Side-chain replacements in an antibody Fv directed at a WXG100 family protein

The starting design is an antibody Fv that sits against the helices of its target, a WXG100 family type VII secretion protein from Actinomycetota. All structures, and all judgments of whether binding rises, falls or holds, are computed rather than measured.

Target sequence: MAGQIRITPEDMHAQAGNYRKEADNVNNVIHNMDTLLHTLMGEWEGAASRSYNDRYQQLKPGFIQARDLINEIAAALDKTANTLSDTDNAIANGFRG

Starting design: VH: DVQLQESGPSLVKPSQTLSLTCSVTGDSITSNDWSWIRKFPGNRLEYMGFVLSSGIKAYNPSLKSRISITRDTSKNQYYLDLNSVTTEDTATYYCANGNFDYWGQGTLVTVSA VL: DIVLTQSPATLSVTPGNSVSLSCRASQSIVTELHWYQQKSHESPRLLIKYATTLMSGIPSRFSGSGSGTDFTLSINSVETEDFGMYFCQQAYELPYTFGGGTKLEIK

Folding the sequences together gives this model.
């Protein structure tokens, strides 16, 4: 009667892939901002452009840490999926054993 | 899969412009960032510059006004122009995508009289 | 420009032994460091991105560690196909820069 959602090792690997795509999106933001500010600093003279660049450089490690966390989550999903697969295989192999 | 291939002359005379083409298959030129990297004799790698999918460019200041990277979307190609070359520009030139997981095979360009 | 210093310049190892390759940055780059392998007559191959993330298709005997200024590429139980040049590259600040490389060779 009760429906039970069960995530398979394959589904966990797929979700790890989805998290890695989000980490890639954060990387793209960092790379694009680095490029835009590099170009801006070459074209926009004055205290305002330096102030915005300084603000971004203070925040940039936080973006990097967010990306790194997302990739840690993806790695944990893969590890959990591998543990579940190994447990299932061990049960199957040891059933007569 | 994405494939990149460099083409152009293998020999260029000093003071001339070195011009290289990177042909891209398996991806649209406007859907990724594209880079040029070179490797000097003695295994020193130098990141030359790139063009973002948006068309915005960034160049290594060491190359300053000598470098230009451009794209042709109809041919799915991007280009390197390096002006006023000297023998110090002799290197193997690589194209690569923005994530650096796809590289061309490399092309050796010798600058010699 | 951010300078990356790789050491040693040459590392001789007997297959089956483990090695560590060092890359040091002239300022903090957080985790914005990539590792490449380049064998003779081949293009560079990305092994590890962002200090620790192993690329798909790279053998699990490769691993990366470190943050800030000190980074390490480790190879457990070196195989004969692992010999070649190894480069680190920072992606924290334009212009991106490479280390001078470590040659891994058979002892």
């Amino acid at each position: 009667m009760a429906g039970q959602i069960r995530i398979t090792p394959e589904d966990m690997h797929a979700q790890a892939g989805n998290y890695r795509k989000e980490a890639d999106n954060v990387n793209n933001v960092i790379h694009n901002m680095d490029t835009l500010l590099h170009t801006l600093m070459g074209e926009w003279e004055g205290a305002a452009s330096r102030s915005y660049n300084d603000r971004y450089q203070q925040l940039k490690p936080g973006f990097i840490q967010a990306r790194d966390l997302i990739n840690e989550i993806a790695a944990a999903l893969d590890k959990t999926a591998n543990t579940l697969s190994d447990t299932d295989n061990a049960i199957a192999n040891g059933f007569r054993g | 899969d994405v494939q990149l291939q460099e083409s152009g002359p293998s020999l260029v005379k000093p003071s001339q412009t070195l011009s290289l083409t990177c042909s891209v298959t398996g991806d649209s030129i406007t859907s990724n960032d594209w880079s040029w990297i070179r490797k000097f004799p003695g295994n020193r790698l130098e990141y030359m510059g790139f063009v973002l999918s948006s068309g915005i460019k960034a160049y290594n200041p060491s190359l300053k006004s000598r470098i230009s990277i451009t794209r042709d979307t109809s041919k799915n190609q991007y280009y390197l122009d390096l002006n006023s070359v000297t023998t110090e520009d002799t290197a193997t030139y690589y194209c690569a995508n923005g994530n650096f997981d796809y590289w061309g095979q490399g092309t050796l360009v010798t600058v010699s009289a | 420009d951010i300078v990356l210093t790789q050491s040693p310049a040459t590392l001789s190892v007997t297959p089956g032994n483990s090695v560590s390759l060092s890359c040091r940055a002239s300022q903090s780059i957080v985790t914005e460091l990539h590792w490449y392998q380049q064998k003779s007559h081949e293009s560079p191959r990305l092994l590890i991105k962002y200090a620790t993330t192993l690329m798909s298709g790279i053998p699990s005997r490769f691993s990366g560690s470190g943050s800030g200024t000190d980074f390490t590429l480790s190879i457990n139980s070196v195989e004969t196909e692992d010999f070649g040049m190894y480069f680190c590259q920072q992606a924290y600040e334009l212009p991106y820069t490479f280390g001078g490389g470590t040659k891994l060779e058979i002892k």

Numbering is sequential along each chain. H: and L: mark the heavy and light chains, and unprefixed residues belong to the target.

CDR-H2 covers His31, Thr35 and Leu36. CDR-L1 rests against Pro61 and Ile64 and makes polar contacts with Arg67 and Asp68. CDR-L2 meets Asn27 and Arg67, while CDR-L3 reaches His31, His38, Lys60 and Ile64. Each step modifies the template, meaning the best design so far.

Carrying H:Asn99Phe + L:Val30Leu, the binder is predicted to be essentially unchanged in binding. In CDR-H3, the phenylalanine lies against Asn27, Asn28 and His31, where asparagine had no stable contact. In CDR-L1, leucine keeps Pro61 but loses Ile64. Gain and loss may cancel, and neither replacement is kept.

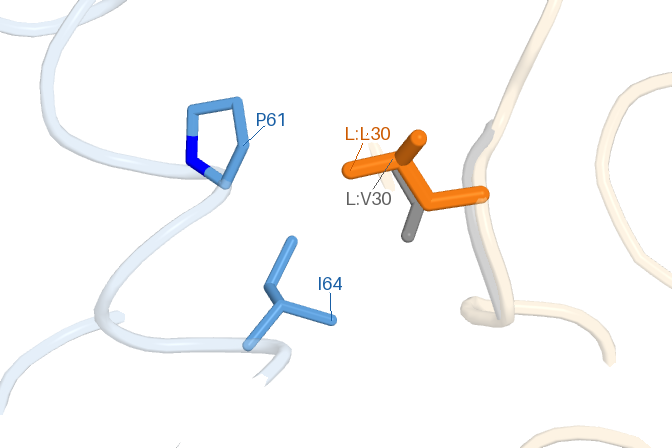
L:Val30Leu beside Pro61 and Ile64, with the old side chain gray, the new one orange and target residues blue. Dashes in these pictures mark polar contacts in a single prediction; only those that persist from model to model count as bonds in the text.

For the H:Ala58Tyr + L:Val30Ile variant, predicted binding strengthens. Tyrosine in CDR-H2 settles against His38, which alanine only grazed. Isoleucine, β-branched like valine, retains both Pro61 and Ile64. The added nonpolar contact plausibly outweighs a lost hydrogen bond from L:Thr31 to Arg67. This variant becomes the template.

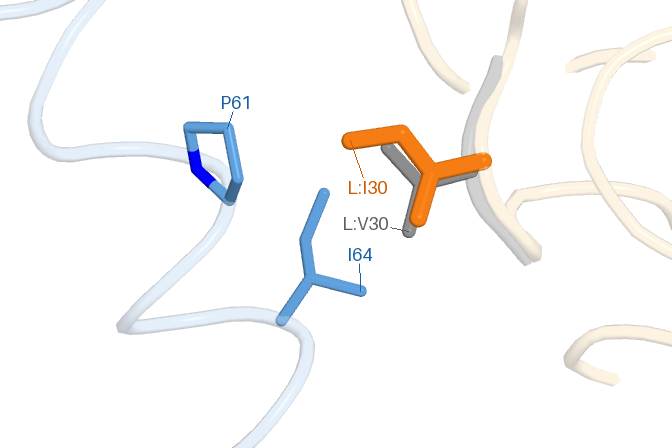
L:Val30Ile with Pro61 and Ile64.

With H:Asp33Leu + L:Glu32Val, affinity will probably decrease sharply. The variant cannot be placed reliably on the target. In the template, H:Asp33 of CDR-H1 only brushes His31, whereas L:Glu32 of CDR-L1 lies against Ile64 and forms a salt bridge with Arg67. Losing that bridge is a likely cause, although both acidic groups disappear together.

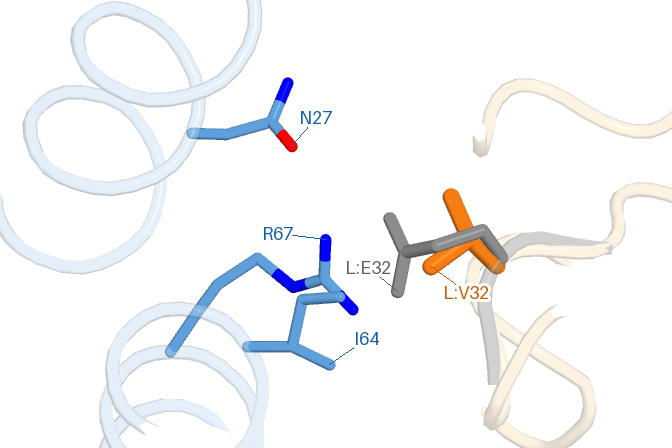
L:Glu32Val laid onto the template's pose, with Asn27, Ile64 and Arg67.

H:Ile56Thr + L:Glu32Asp rates as neutral for predicted binding. Threonine in CDR-H2 largely gives up isoleucine's contact with Leu36. The shorter aspartate loses Ile64 but preserves the Arg67 salt bridge and no longer crowds the like-charged Asp68. Hydrogen bonds from L:Thr31 to Arg67 and from L:Tyr50 to Asp24 may offset the lost packing. The template stands.

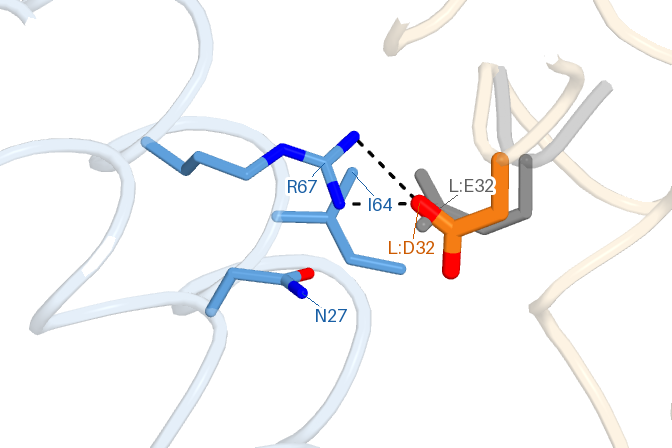
L:Glu32Asp with Asn27, Ile64 and Arg67.

Carrying H:Tyr58Met + H:Asn99Tyr, the binder is expected to bind less well than the template. Methionine still meets His38. The new tyrosine covers Asn27, which asparagine scarcely reached, and hydrogen-bonds to Asn28. Further bonds link H:Asp33 to His31 and L:Thr31 to Arg67. These gains leave the decline unexplained, though a flexible methionine may suit His38 less than a ring does.

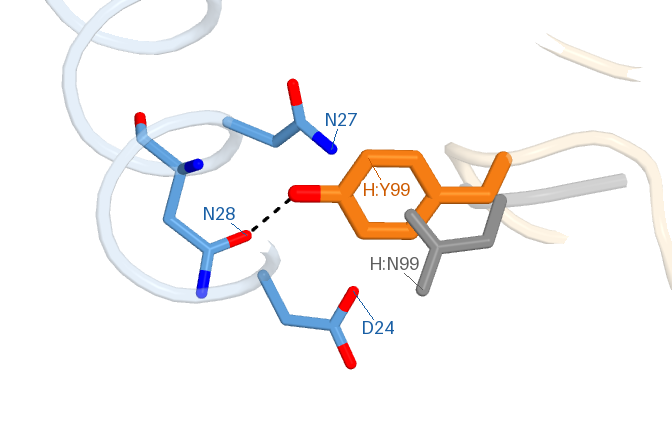
H:Asn99Tyr with Asp24, Asn27 and Asn28.

For the H:Asp33Arg + L:Thr31Gly variant, modelled binding weakens. Arginine reaches farther than aspartate, lying along His31 and hydrogen-bonding to it and to Asn28. Glycine forfeits threonine's hydrogen bond to Asp68 and only skims Arg67. The lost hydroxyl and a looser CDR-L1 could cost more than the arginine adds.

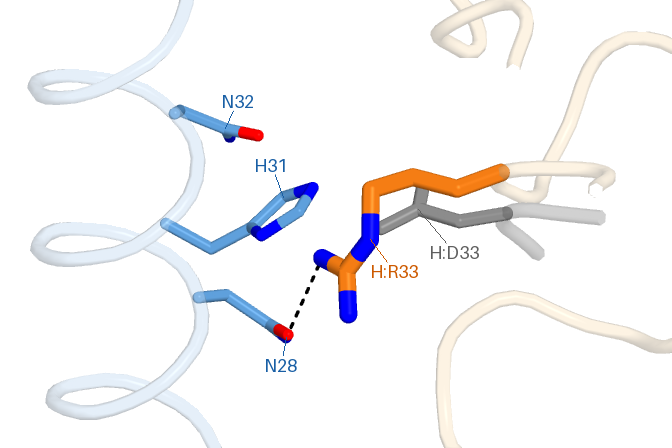
H:Asp33Arg with Asn28, His31 and Asn32.

With H:Ile56Arg + L:Leu94Val, affinity is likely to fall. Arginine maintains the Leu36 contact but brings a charge to a nonpolar partner. In CDR-L3, valine touches His38, whereas the template's leucine lies against Asp34. Either the misplaced charge or the shorter side chain could be responsible.

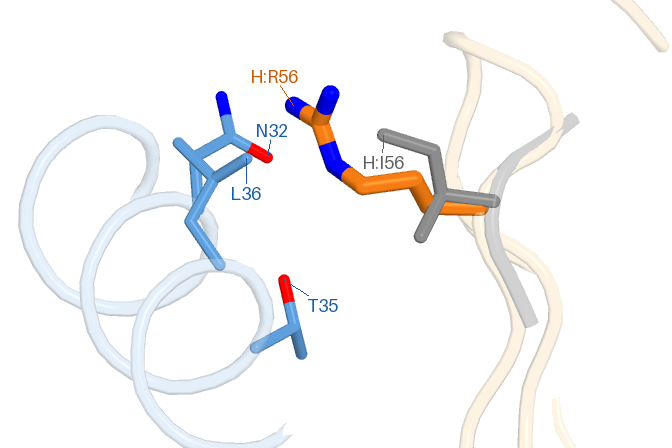
H:Ile56Arg with Asn32, Thr35 and Leu36.

L:Thr31Phe + L:Tyr96Trp counts as a large loss in predicted binding. Phenylalanine replaces the hydrogen bond to Asp68 with a nonpolar ring against the carboxylate. Tryptophan in CDR-L3 stays against His31 but lacks tyrosine's hydrogen bond to it. Both replacements add bulk at polar sites, which may be hard to accommodate.

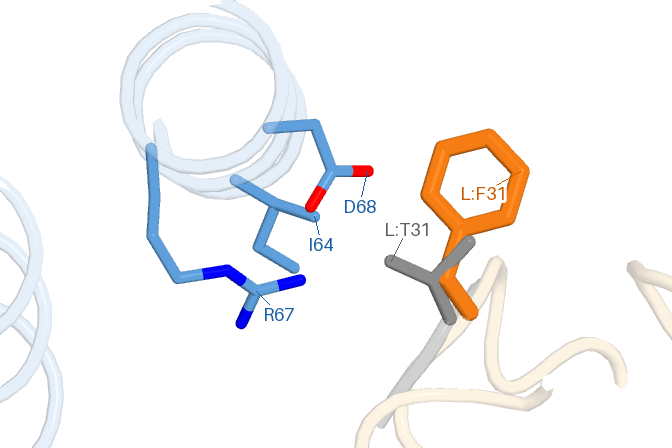
L:Thr31Phe with Ile64, Arg67 and Asp68.

Carrying H:Tyr58Ser + L:Thr31Arg, the binder is predicted to be impaired. Serine trades ring packing against His38 for a hydrogen bond. Arginine turns the Asp68 hydrogen bond into a salt bridge, but also comes close to the positive Arg67. Repulsion and lost packing may outweigh these contacts and new hydrogen bonds from H:Asp33 to His31 and from the H:Lys57 backbone to Thr39.

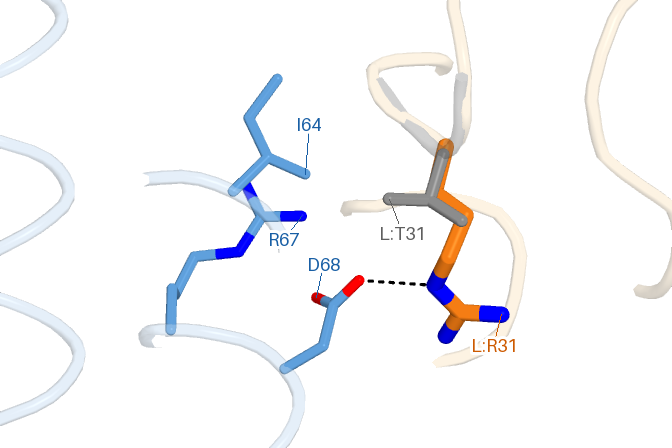
L:Thr31Arg with Ile64, Arg67 and Asp68.

For the L:Tyr92Trp + L:Leu94Ser variant, computed binding drops steeply. Tryptophan reproduces tyrosine's contacts with Lys60 and Ile64, including the backbone hydrogen bond to Lys60. Serine loses leucine's contact with Asp34 and finds no lasting partner, while L:Ile30 slips off Ile64. The small serine probably leaves a gap, and the larger ring may disturb neighboring packing.

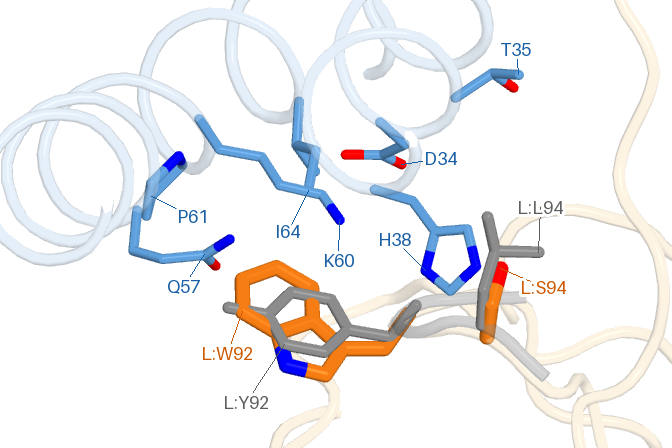
L:Tyr92Trp + L:Leu94Ser with Asp34, Thr35, His38, Lys60, Pro61 and Ile64.

With H:Phe50Tyr + L:Thr53Asn, affinity will probably increase. In CDR-H2, tyrosine preserves the ring's contacts with His31 and Thr35 and adds a hydrogen bond to Thr35. In CDR-L2, asparagine rests against Asn71, which threonine hardly reached. Each extends the interface and either may contribute. The pair enters the template.

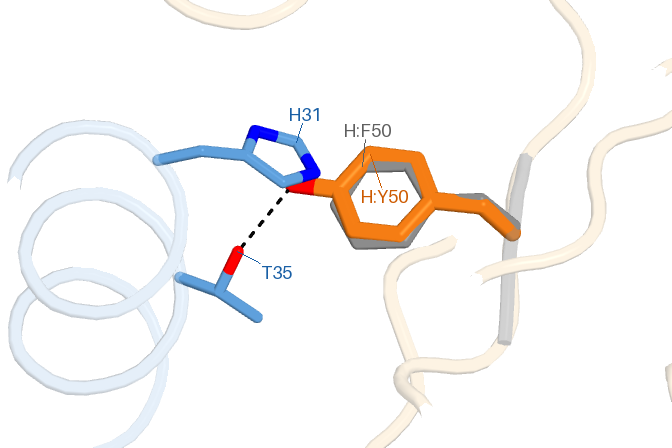
H:Phe50Tyr with His31 and Thr35.

L:Asn53Val + L:Tyr96Gln emerges as a gain in predicted binding. Valine keeps the Asn71 contact, which appears not to need a polar side chain. Glutamine gives up tyrosine's hydrogen bond and most of its contact with His31, while the framework residue L:Lys49 gains a salt bridge with Asp24. That bridge, or reduced crowding near His31, may account for the result. Both replacements are carried forward.

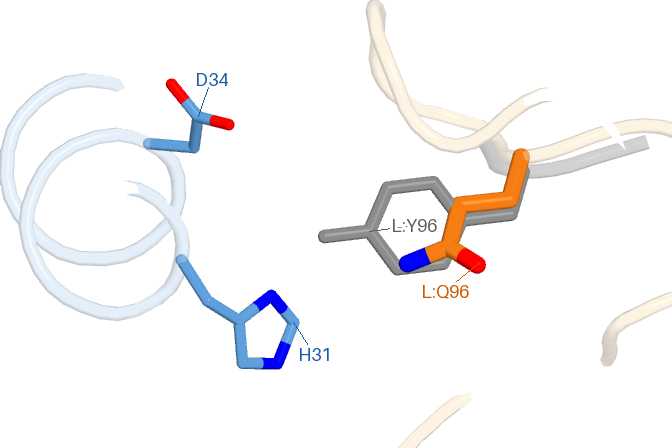
L:Tyr96Gln with His31 and Asp34.

Carrying H:Tyr50Asn + L:Glu32Tyr, the binder is expected to be severely impaired. No dependable binding geometry emerges. Asparagine removes the ring that covered His31 and Thr35, and tyrosine puts a bulky neutral group where glutamate paired with Arg67. Both chains thus appear to lose an anchor.

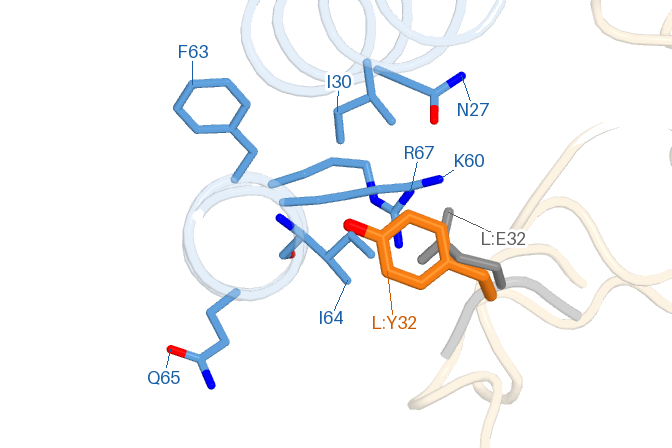
L:Glu32Tyr laid onto the template's pose, with Asn27, Lys60, Ile64 and Arg67.

For the H:Tyr50Phe + L:Glu32Val variant, predicted binding weakens greatly. The placement is again uncertain. Phenylalanine lacks the hydroxyl that bonded to Thr35, but earlier templates bound in the models with this residue. Suspicion therefore falls mainly on valine, which cannot form the Arg67 salt bridge.

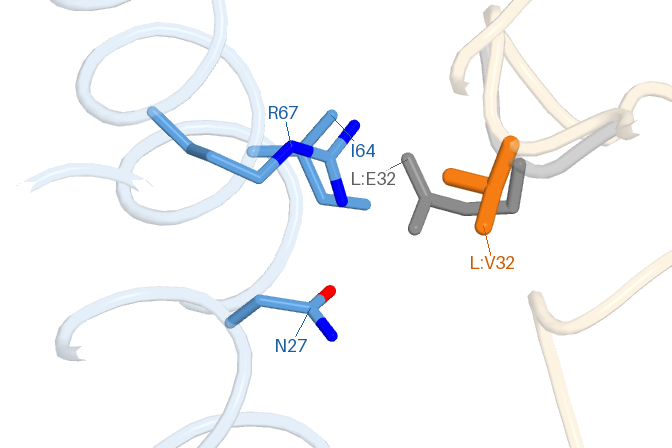
L:Glu32Val laid onto the template's pose, with Asn27, Ile64 and Arg67.

With H:Tyr50Ser + L:Leu94Phe, affinity is expected to decrease markedly. Serine holds none of tyrosine's contacts with His31 and Thr35. Phenylalanine merely grazes Thr35, where leucine fitted against Asp34 and His38, and H:Ile56 loses Leu36. Packing along this helix seems to unravel, and the template is retained.

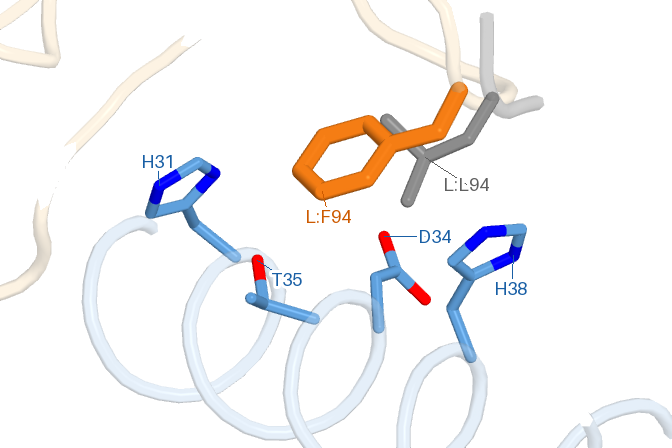
L:Leu94Phe with His31, Asp34, Thr35 and His38.

The best design overall differs from the start by H:Phe50Tyr + H:Ala58Tyr + L:Val30Ile + L:Thr53Val + L:Tyr96Gln. It is predicted to bind far better, with a confidently modelled interface.

Final design: VH: DVQLQESGPSLVKPSQTLSLTCSVTGDSITSNDWSWIRKFPGNRLEYMGYVLSSGIKYYNPSLKSRISITRDTSKNQYYLDLNSVTTEDTATYYCANGNFDYWGQGTLVTVSA VL: DIVLTQSPATLSVTPGNSVSLSCRASQSIITELHWYQQKSHESPRLLIKYATVLMSGIPSRFSGSGSGTDFTLSINSVETEDFGMYFCQQAYELPQTFGGGTKLEIK

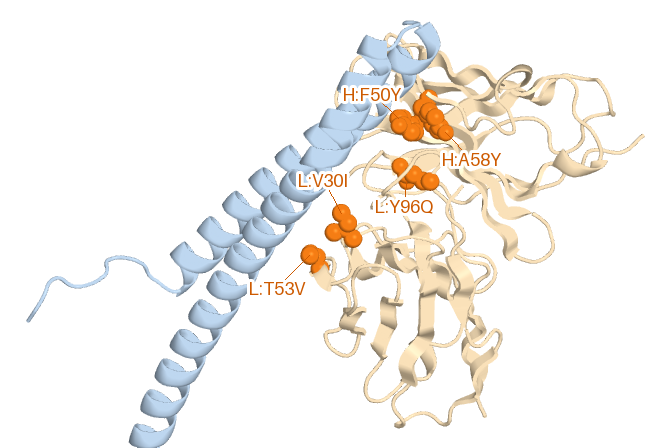
The final complex, with the target pale blue, the binder pale orange and side chains that differ from the start as orange spheres.

Because replacements came in pairs, preferences at single positions remain inferences. Along the helix from His31 to His38, the predictions favor close packing: tyrosine at H:50 over His31 and Thr35, tyrosine at H:58 against His38, isoleucine at H:56 against Leu36, and leucine at L:94 against Asp34 and His38. The ring at L:96 appears dispensable.

Around Arg67, they favor an acid at L:32, either glutamate or aspartate, and a small hydroxyl side chain at L:31 that can hydrogen-bond to both Arg67 and Asp68. The best design supports this polar center with L:Ile30 against Pro61 and Ile64, L:Tyr92 at Lys60 and Ile64, L:Tyr50 at Asn27 and Arg67, L:Val53 at Asn71, and L:Lys49 paired with Asp24.

The predictions argue against a neutral residue at L:32, a small polar one at H:50, arginine at H:56, and departures from L:Thr31 or L:Leu94. Larger side chains at H:33 and H:99 can add contacts, but none of the variants carrying them improves predicted binding.